Minibinder design against FecR

A valine on a strand of the bacterial Fec operon regulator FecR offered both its backbone and its side chain to an 88-residue minibinder. All complexes described here were models, and the binding outcomes were predicted from them rather than measured.

Target sequence: MTQRCAAGRVHGADGSTHSADHALPPDVVHSAVDWLVQLWSGECTEEQRAQWLDWRAAHPLHERAWQRIEATNARLRLPDARPDSGPLNGPLATATLARSLKTAQSRRRLLASVAGLAGAGATAWTAHERLPWQAWNADVSTAKGERRSLQLPDGTQLLLNTETSVDLAFDDQLRRVLLLRGELMVTTAHDTAQPARPFVVDTPAGRLRALGTRFTVRHDMETADTRVAVFEGAVEARSRTGELLRVDSGEAARLSATQALPAGAAGEGPGWDEGVLVASDMRLDRFIDELRRYRPGLITLAPEVAGLRLSGVFPLADTDRILQSLVQVLPVRIHVPVRYWVRIGPA

Starting binder: MAKYKIEVEKDKDGYIRLKVTKDGETATLQMRMDSDPEFMIRIFLKHHPFLRFDNKEKNEELFEIIKNAIEELLKSDDNKIEIEKEIN

Co-folded model of the target and the binder:
């Protein structure tokens, strides 16, 4: 039995039962590293994932060791230790679902998420066609490397990028999208309700009110910041403490709990909505930071090549091919000691 | 007036690499051979303003030059084509 009760999974929150300074046994640390390598290989099986979950649940020190590994590698965008993050190369929800069905806990959670989305979508479609709007709710998420397009009941197009979680809540007063993590693009439609309801995207940092717009919103859980980029129309950004900024077409802004500040130009679009990764005189370290969002594993970048710059357009459908292209456009060498570990250094 | 160097290559894995250099500045487009070249070229030019003109007719001339280079490569037995052009 690989499942654990919720109390067992929150040992970090219950850190008061163990000293944070207690040294981890070396054999436990080695086991955690071994699991990291196995999970990041291209060949992680359903059985191996189940064994990893059992190992984490078997002892409080195992979970502490795993959490230490995750915290140390957070900037490298390692997969979340959650079971539903296991699919490594699934670009479609169906492909992700199929892979997850081999891992019992992950399959159950993924199936429930997909079924909930499908059921909510079918319910909203029926209500939109037959009855005036009353209320509509759905929870939607994407796996790493997955992108998903939705048409909301008001005709608004919502596009979810990699590792994105949203809660959707339309009622008779408000068209609300709660962005919990990740990145989305919104193209608002004329509301079918009379009078027209405001369209908002909420994040932990505040509220973004759409004024007839096409815009992206990205929320970073680690920095607790929200970035908005407006391509058409305008967005009114309001921080949790009430700081207000109007963001016009062609502009970007950064929203925190206490600030709403301009953040430069929006550019020509994010690219990922068109299935591409775009670099425009971009530092290699920034390009690799973006690439990490779309693929599992670790990419190590030597400091001496971090500042190299590139311009280009690269299809996101094959991230290995993007890495191979770097050798053709920059003076770099790529070494892959294991499938999940890419090392980029000088040629 | 602007001087362009346009390089297109195809490989055995079914990919095309387009490299466009204007006045020493270079941008790269990677695409599959079975992609819609018009769509990919328009994305490429959209995101690289340094390649574009303020004039719609000149931008369409650039687009057609790139499109024709890709189409010529796909008809050819050669794996690479280089073109140099000036656009007024």
């Amino acid at each position: 039995m690989t499942q654990r009760c919720a109390a067992g999974r929150v040992h970090g929150a219950d850190g008061s039962t163990h000293s944070a300074d207690h040294a981890l046994p070396p054999d436990v640390v080695h086991s955690a590293v071994d699991w990291l390598v196995q999970l990041w290989s291209g060949e992680c099986t359903e059985e191996q994932r189940a064994q990893w979950l059992d190992w984490r649940a078997a002892h409080p020190l195992h979970e502490r060791a795993w959490q230490r590994i995750e915290a140390t590698n957070a900037r490298l965008r390692l997969p979340d230790a959650r079971p539903d993050s296991g699919p490594l190369n699934g670009p479609l929800a169906t492909a992700t679902l199929a892979r997850s069905l081999k891992t019992a806990q992950s399959r159950r959670r993924l199936l429930a998420s997909v079924a909930g989305l499908a059921g909510a979508g079918a319910t909203a479609w029926t209500a939109h066609e037959r009855l005036p709007w009353q209320a509509w709710n759905a929870d939607v998420s994407t796996a790493k490397g997955e992108r998903r397009s939705l048409q909301l009941p008001d005709g608004t197009q919502l596009l979810l990028n990699t590792e994105t979680s949203v809660d959707l809540a339309f009622d008779d007063q408000l068209r609300r999208v709660l962005l919990l993590r990740g990145e989305l693009m919104v193209t608002t439609a004329h509301d079918t309700a009379q009078p027209a309801r405001p369209f908002v995207v909420d994040t932990p940092a505040g509220r973004l009110r759409a004024l007839g717009t096409r815009f992206t919103v990205r929320h970073d859980m680690e920095t607790a910041d929200t970035r908005v980029a407006v391509f058409e129309g305008a967005v009114e950004a309001r921080s949790r403490t009430g700081e207000l900024l109007r963001v016009d077409s062609g502009e970007a802004a950064r929203l925190s709990a206490t600030q709403a500040l301009p953040a430069g130009a929006a550019g020509e679009g994010p690219g990922w909505d068109e299935g591409v990764l775009v670099a425009s005189d971009m530092r290699l370290d920034r390009f690799i930071d973006e690439l990490r969002r779309y693929r599992p594993g670790l990419i190590t970048l030597a400091p001496e090549v971090a500042g190299l710059r590139l311009s280009g357009v690269f299809p996101l459908a094959d991230t290995d091919r993007i890495l191979q292209s770097l050798v053709q456009v920059l003076p770099v060498r790529i070494h892959v000691p294991v499938r999940y570990w890419v090392r980029i250094g000088p040629a | 007036m602007a001087k362009y160097k346009i390089e297109v290559e195809k490989d055995k894995d079914g990919y095309i690499r387009l490299k466009v250099t204007k006045d020493g500045e270079t941008a790269t487009l990677q695409m599959r051979m079975d992609s819609d070249p018009e769509f990919m070229i328009r994305i490429f030019l959209k995101h690289h303003p340094f390649l574009r003109f303020d004039n719609k007719e000149k931008n369409e001339e650039l687009f057609e030059i790139i499109k024709n280079a890709i189409e010529e490569l796909l008809k050819s037995d050669d794996n690479k084509i280089e073109i140099e052009k000036e656009i007024n």

That valine was target V313. Below, residues numbered above 88 belong to the target and the others to the binder. The binder's third strand paired with the backbone of S311 and V313, its first two strands faced R321 and Q328 on a target helix, and its first helix lay against E268, E274 and V313. Each round modified the incumbent, the best design up to then.

Round 1 tried D11Y/T28H/F44V, which was predicted to bind worse. On the first strand, Y11 gave up the aspartate's salt bridge with R321 and packed on Q328 instead. H28 kept the strand pairing and V44 still touched V313. Losing the charge pair was a plausible cost, though the replacements were not separated.

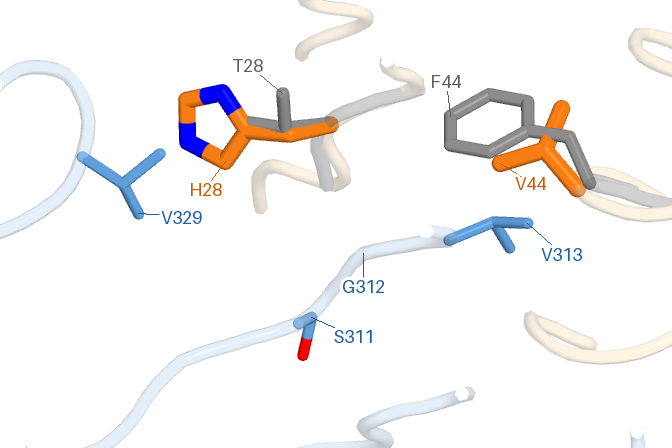
T28H and F44V near target S311, V313 and V329, with old side chains gray, new ones orange and target residues blue. Dashes in these pictures mark polar contacts in a single prediction; the description keeps to bonds found in a majority of the models.

In round 2, A27T/T28G/M40Y underperformed in silico. T27 added a hydrogen bond to the G312 backbone, but G28 lost both the backbone bond to S311 and the packing on V329. Helix position 40 remained peripheral. Flexible glycine may have loosened the paired strand.

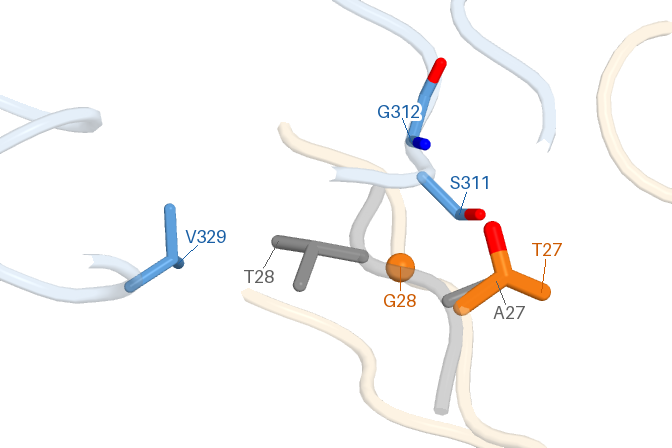
T28G and A27T beside target S311, G312 and V329.

The calculation strongly disfavored Y15R/L29V/I43L in round 3. In the incumbent, Y15 hydrogen-bonded to D318 and lay against R321, while L29 touched V313 and I43 touched E274. The variant could not be placed reliably, so repulsion between R15 and R321 was only a conjecture.

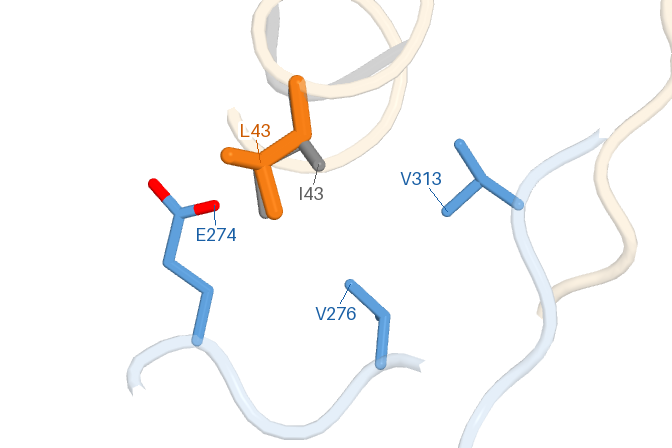
I43L near target E274, V276 and V313, with the variant laid onto the earlier design's pose.

Round 4, R17K/F44I/R52N, was predicted to weaken binding sharply. It replaced an arginine lying on Q328, the helix's aromatic ring on V313 and a loop arginine grazing E268. Again no dependable binding arrangement emerged, leaving the cause unclear.

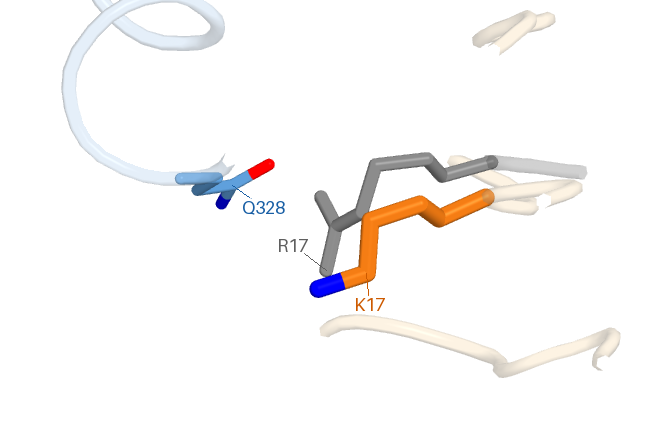
R17K with target Q328.

H48Q, in round 5, was predicted to bind better. In the loop after the first helix, histidine had hydrogen-bonded to the backbones of A279 and G312 and packed on G312. Glutamine kept the A279 bond and rested on S311. Its flexible, neutral amide may have fitted these backbone groups more comfortably than a ring. H48Q was carried forward.

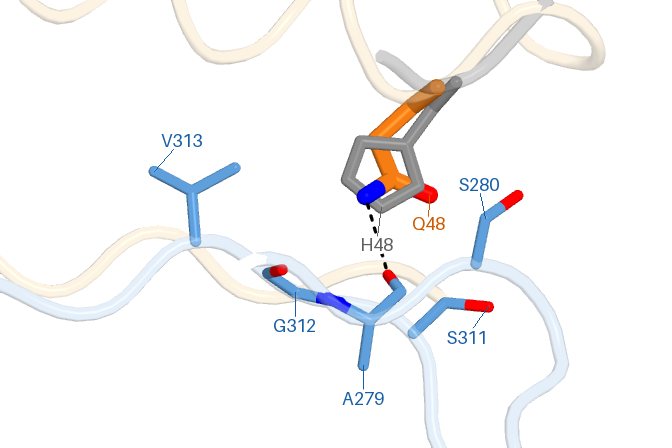
H48Q among target A279, S311, G312 and V313.

Round 6 tested F44G, and it underperformed in silico. Phenylalanine had covered V313, which glycine scarcely reached, although T28 gained contact with F314. The replacement probably cost hydrophobic burial, and glycine also tends to destabilize helices.

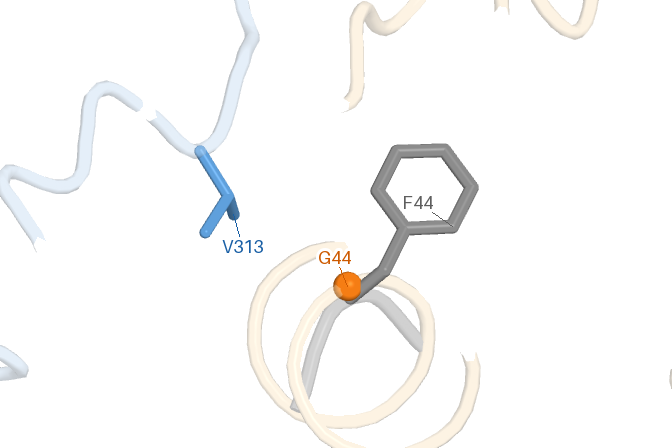
F44G opposite target V313.

In round 7, R17L/Q30L/R32P was favored by the calculation. On the paired strand, L30 gave up glutamine's hydrogen bond to S325, kept its contacts with V313, F314, P315 and R321, and reached I322, suggesting a good fit to a largely nonpolar patch. L17 still packed on Q328 but removed a positive charge that had sat near R321 in the starting design. Position 32 had no stable target contact before or after. Elsewhere, E9 and K19 gained hydrogen bonds to Q328, and D13 lost its salt bridge with R321. The replacements could not be credited individually, and all three joined H48Q in the incumbent.

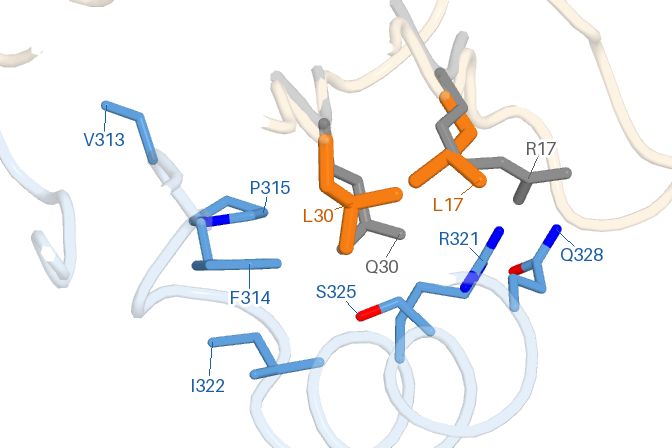
Q30L and R17L with target F314, P315, R321, I322, S325 and Q328.

Round 8 introduced L30F, predicted to weaken binding. The ring touched S325 instead of I322, while E9 lost its bond to Q328 and T28 its contact with F314. Phenylalanine was perhaps too bulky to settle where leucine had.

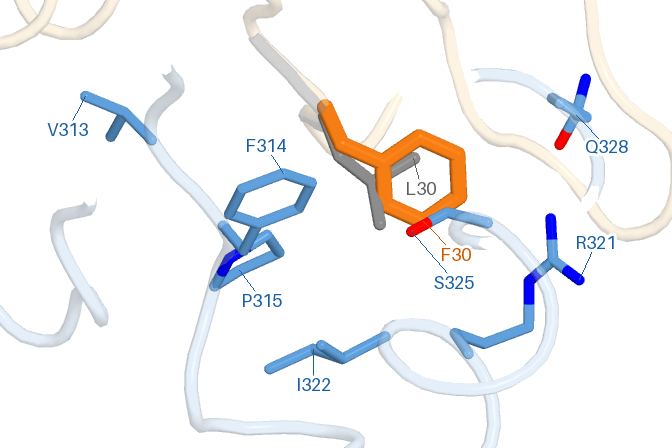
L30F beside target F314, P315, I322 and S325.

E9Q/Y15F/L29Y was predicted to bind much worse in round 9. Q9 only brushed Q328, where glutamate had made a hydrogen bond. F15 packed on P315, D318 and R321 but lacked the hydroxyl that had bonded to D318, and Y29 stayed on V313. The missing polar contacts may have been responsible, though the larger residue at 29 could also have contributed.

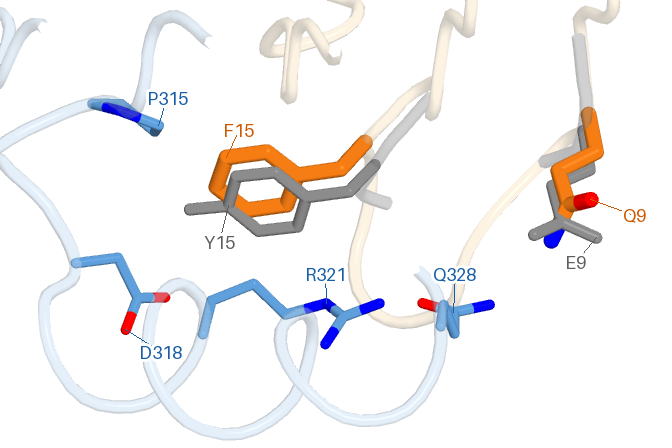
Y15F and E9Q near target P315, D318, R321 and Q328.

Round 10's L30A was disfavored by the calculation. Alanine retained the backbone bond to V313 and contact with F314, but fell short of P315, R321 and I322. The D13 salt bridge with R321 returned, apparently without making up for the underfilled patch.

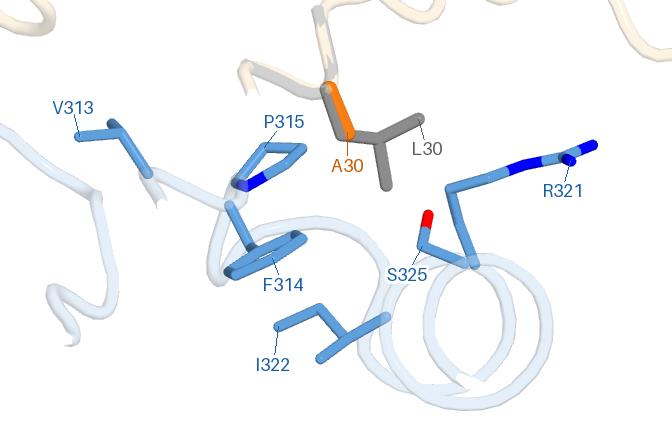
L30A facing target F314, P315, R321 and I322.

In round 11, L17P/L30I/I43G underperformed badly in silico. P17 no longer packed on Q328, I30 touched S325 instead of I322, and G43 lost contact with E274. Proline in a strand and glycine in a helix could also have disturbed the fold, so isoleucine's share was unknown.

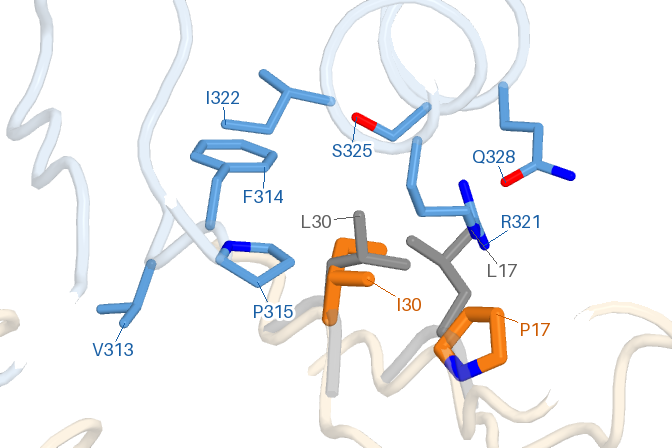
L30I and L17P with target R321, I322, S325 and Q328.

Round 12 made A27E, which was predicted to bind worse. Alanine had sat against S311, whereas glutamate only skimmed S311 and G312. Binder Q48 also lost its contacts with A279, S311 and G312, suggesting that the long, charged side chain disturbed this corner.

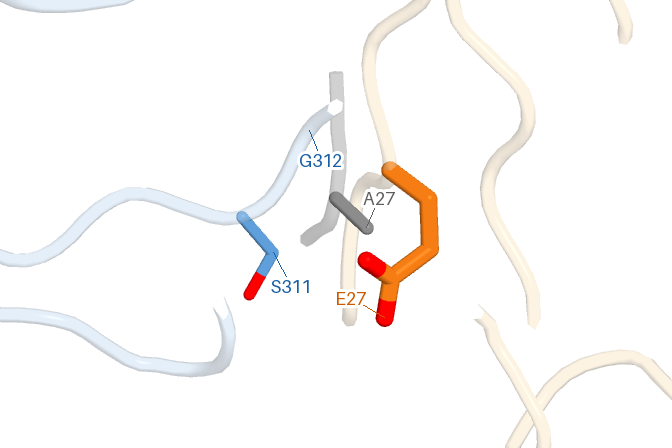
A27E next to target S311 and G312.

H47F was strongly disfavored by the calculation in round 13. This helix histidine had hydrogen-bonded to E274 while packing on E268, G269 and V278. Phenylalanine, unable to form that bond, lay on V313 instead, and the binder shifted. R42 gained a salt bridge with E274, but I43 and F44 lost their contacts. The polar ring had probably helped position the helix.

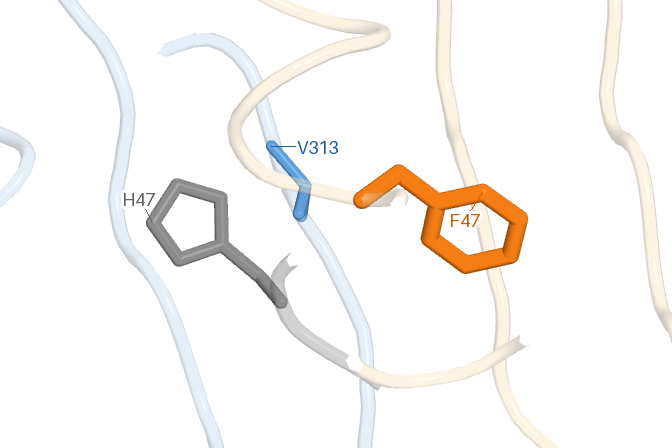
H47F with target V313, with the old binder laid onto the new pose.

Round 14, T28A, left predicted binding about the same. Alanine lost threonine's packing on F314 and V329 but preserved the backbone bonds to S311 and V313, implying that the backbone mattered most here. The incumbent kept T28.

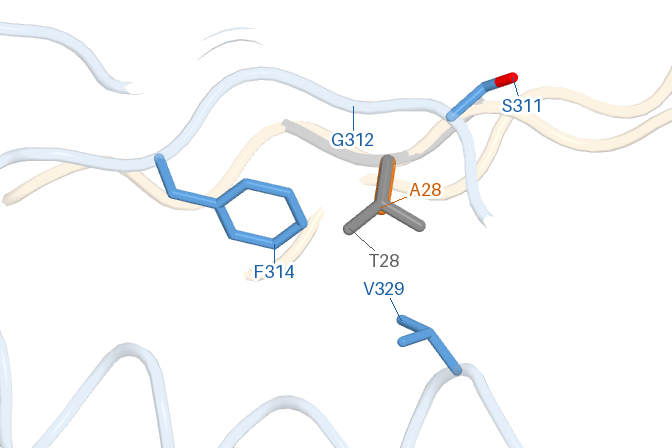
T28A near target S311, F314 and V329.

In round 15, Q48R was predicted to weaken binding greatly. Arginine kept the A279 backbone bond and engaged S280, but lost the G312 bond and the packing on S311, and A27 also left S311. A long, charged residue seemed a poor fit where neutral glutamine and histidine had been accommodated.

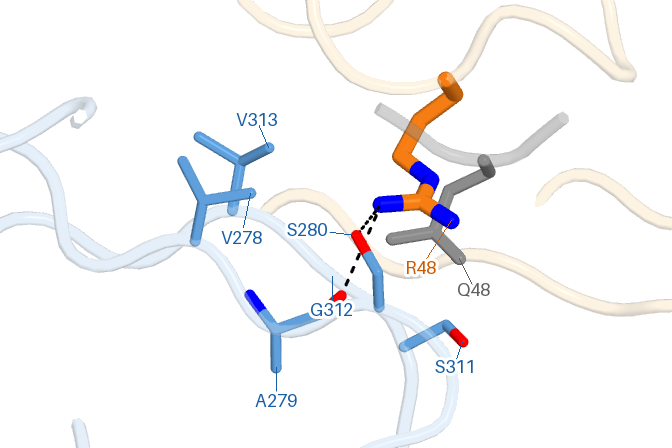
Q48R among target A279, S280, S311 and G312.

The best design overall carried R17L/Q30L/R32P/H48Q. It had a confidently modeled interface and was predicted to bind far better than the start.

Final binder: MAKYKIEVEKDKDGYILLKVTKDGETATLLMPMDSDPEFMIRIFLKHQPFLRFDNKEKNEELFEIIKNAIEELLKSDDNKIEIEKEIN

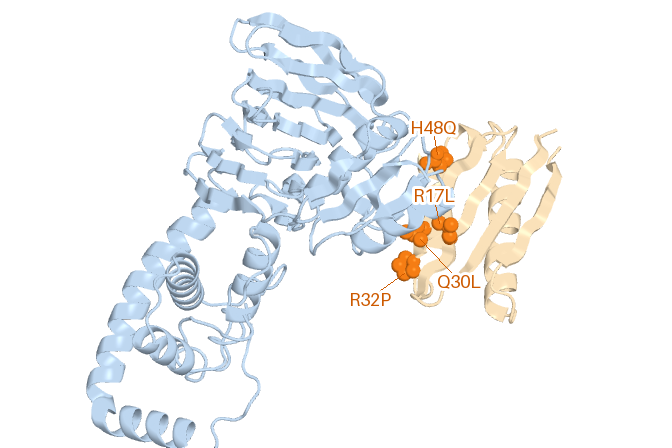
The final complex, with the target pale blue, the binder pale orange and side chains differing from the start as orange spheres.

The predictions favored a binder strand paired with target S311 and V313 through positions 28 and 30. Threonine or alanine served at 28, while 30 did best with leucine, which reached F314, P315 and I322. Around that strand they favored a small A27 against S311, F44 covering V313, H47 bonding to E274, and a neutral Q48 meeting the A279 and G312 backbones. Support for E9 and L17 at Q328, D11 at R321 and Y15 at D318 was less direct, coming only from combined replacements. The predictions argued against alanine or phenylalanine at 30, glutamate at 27, arginine at 48, a nonpolar ring at 47 and glycine at 44.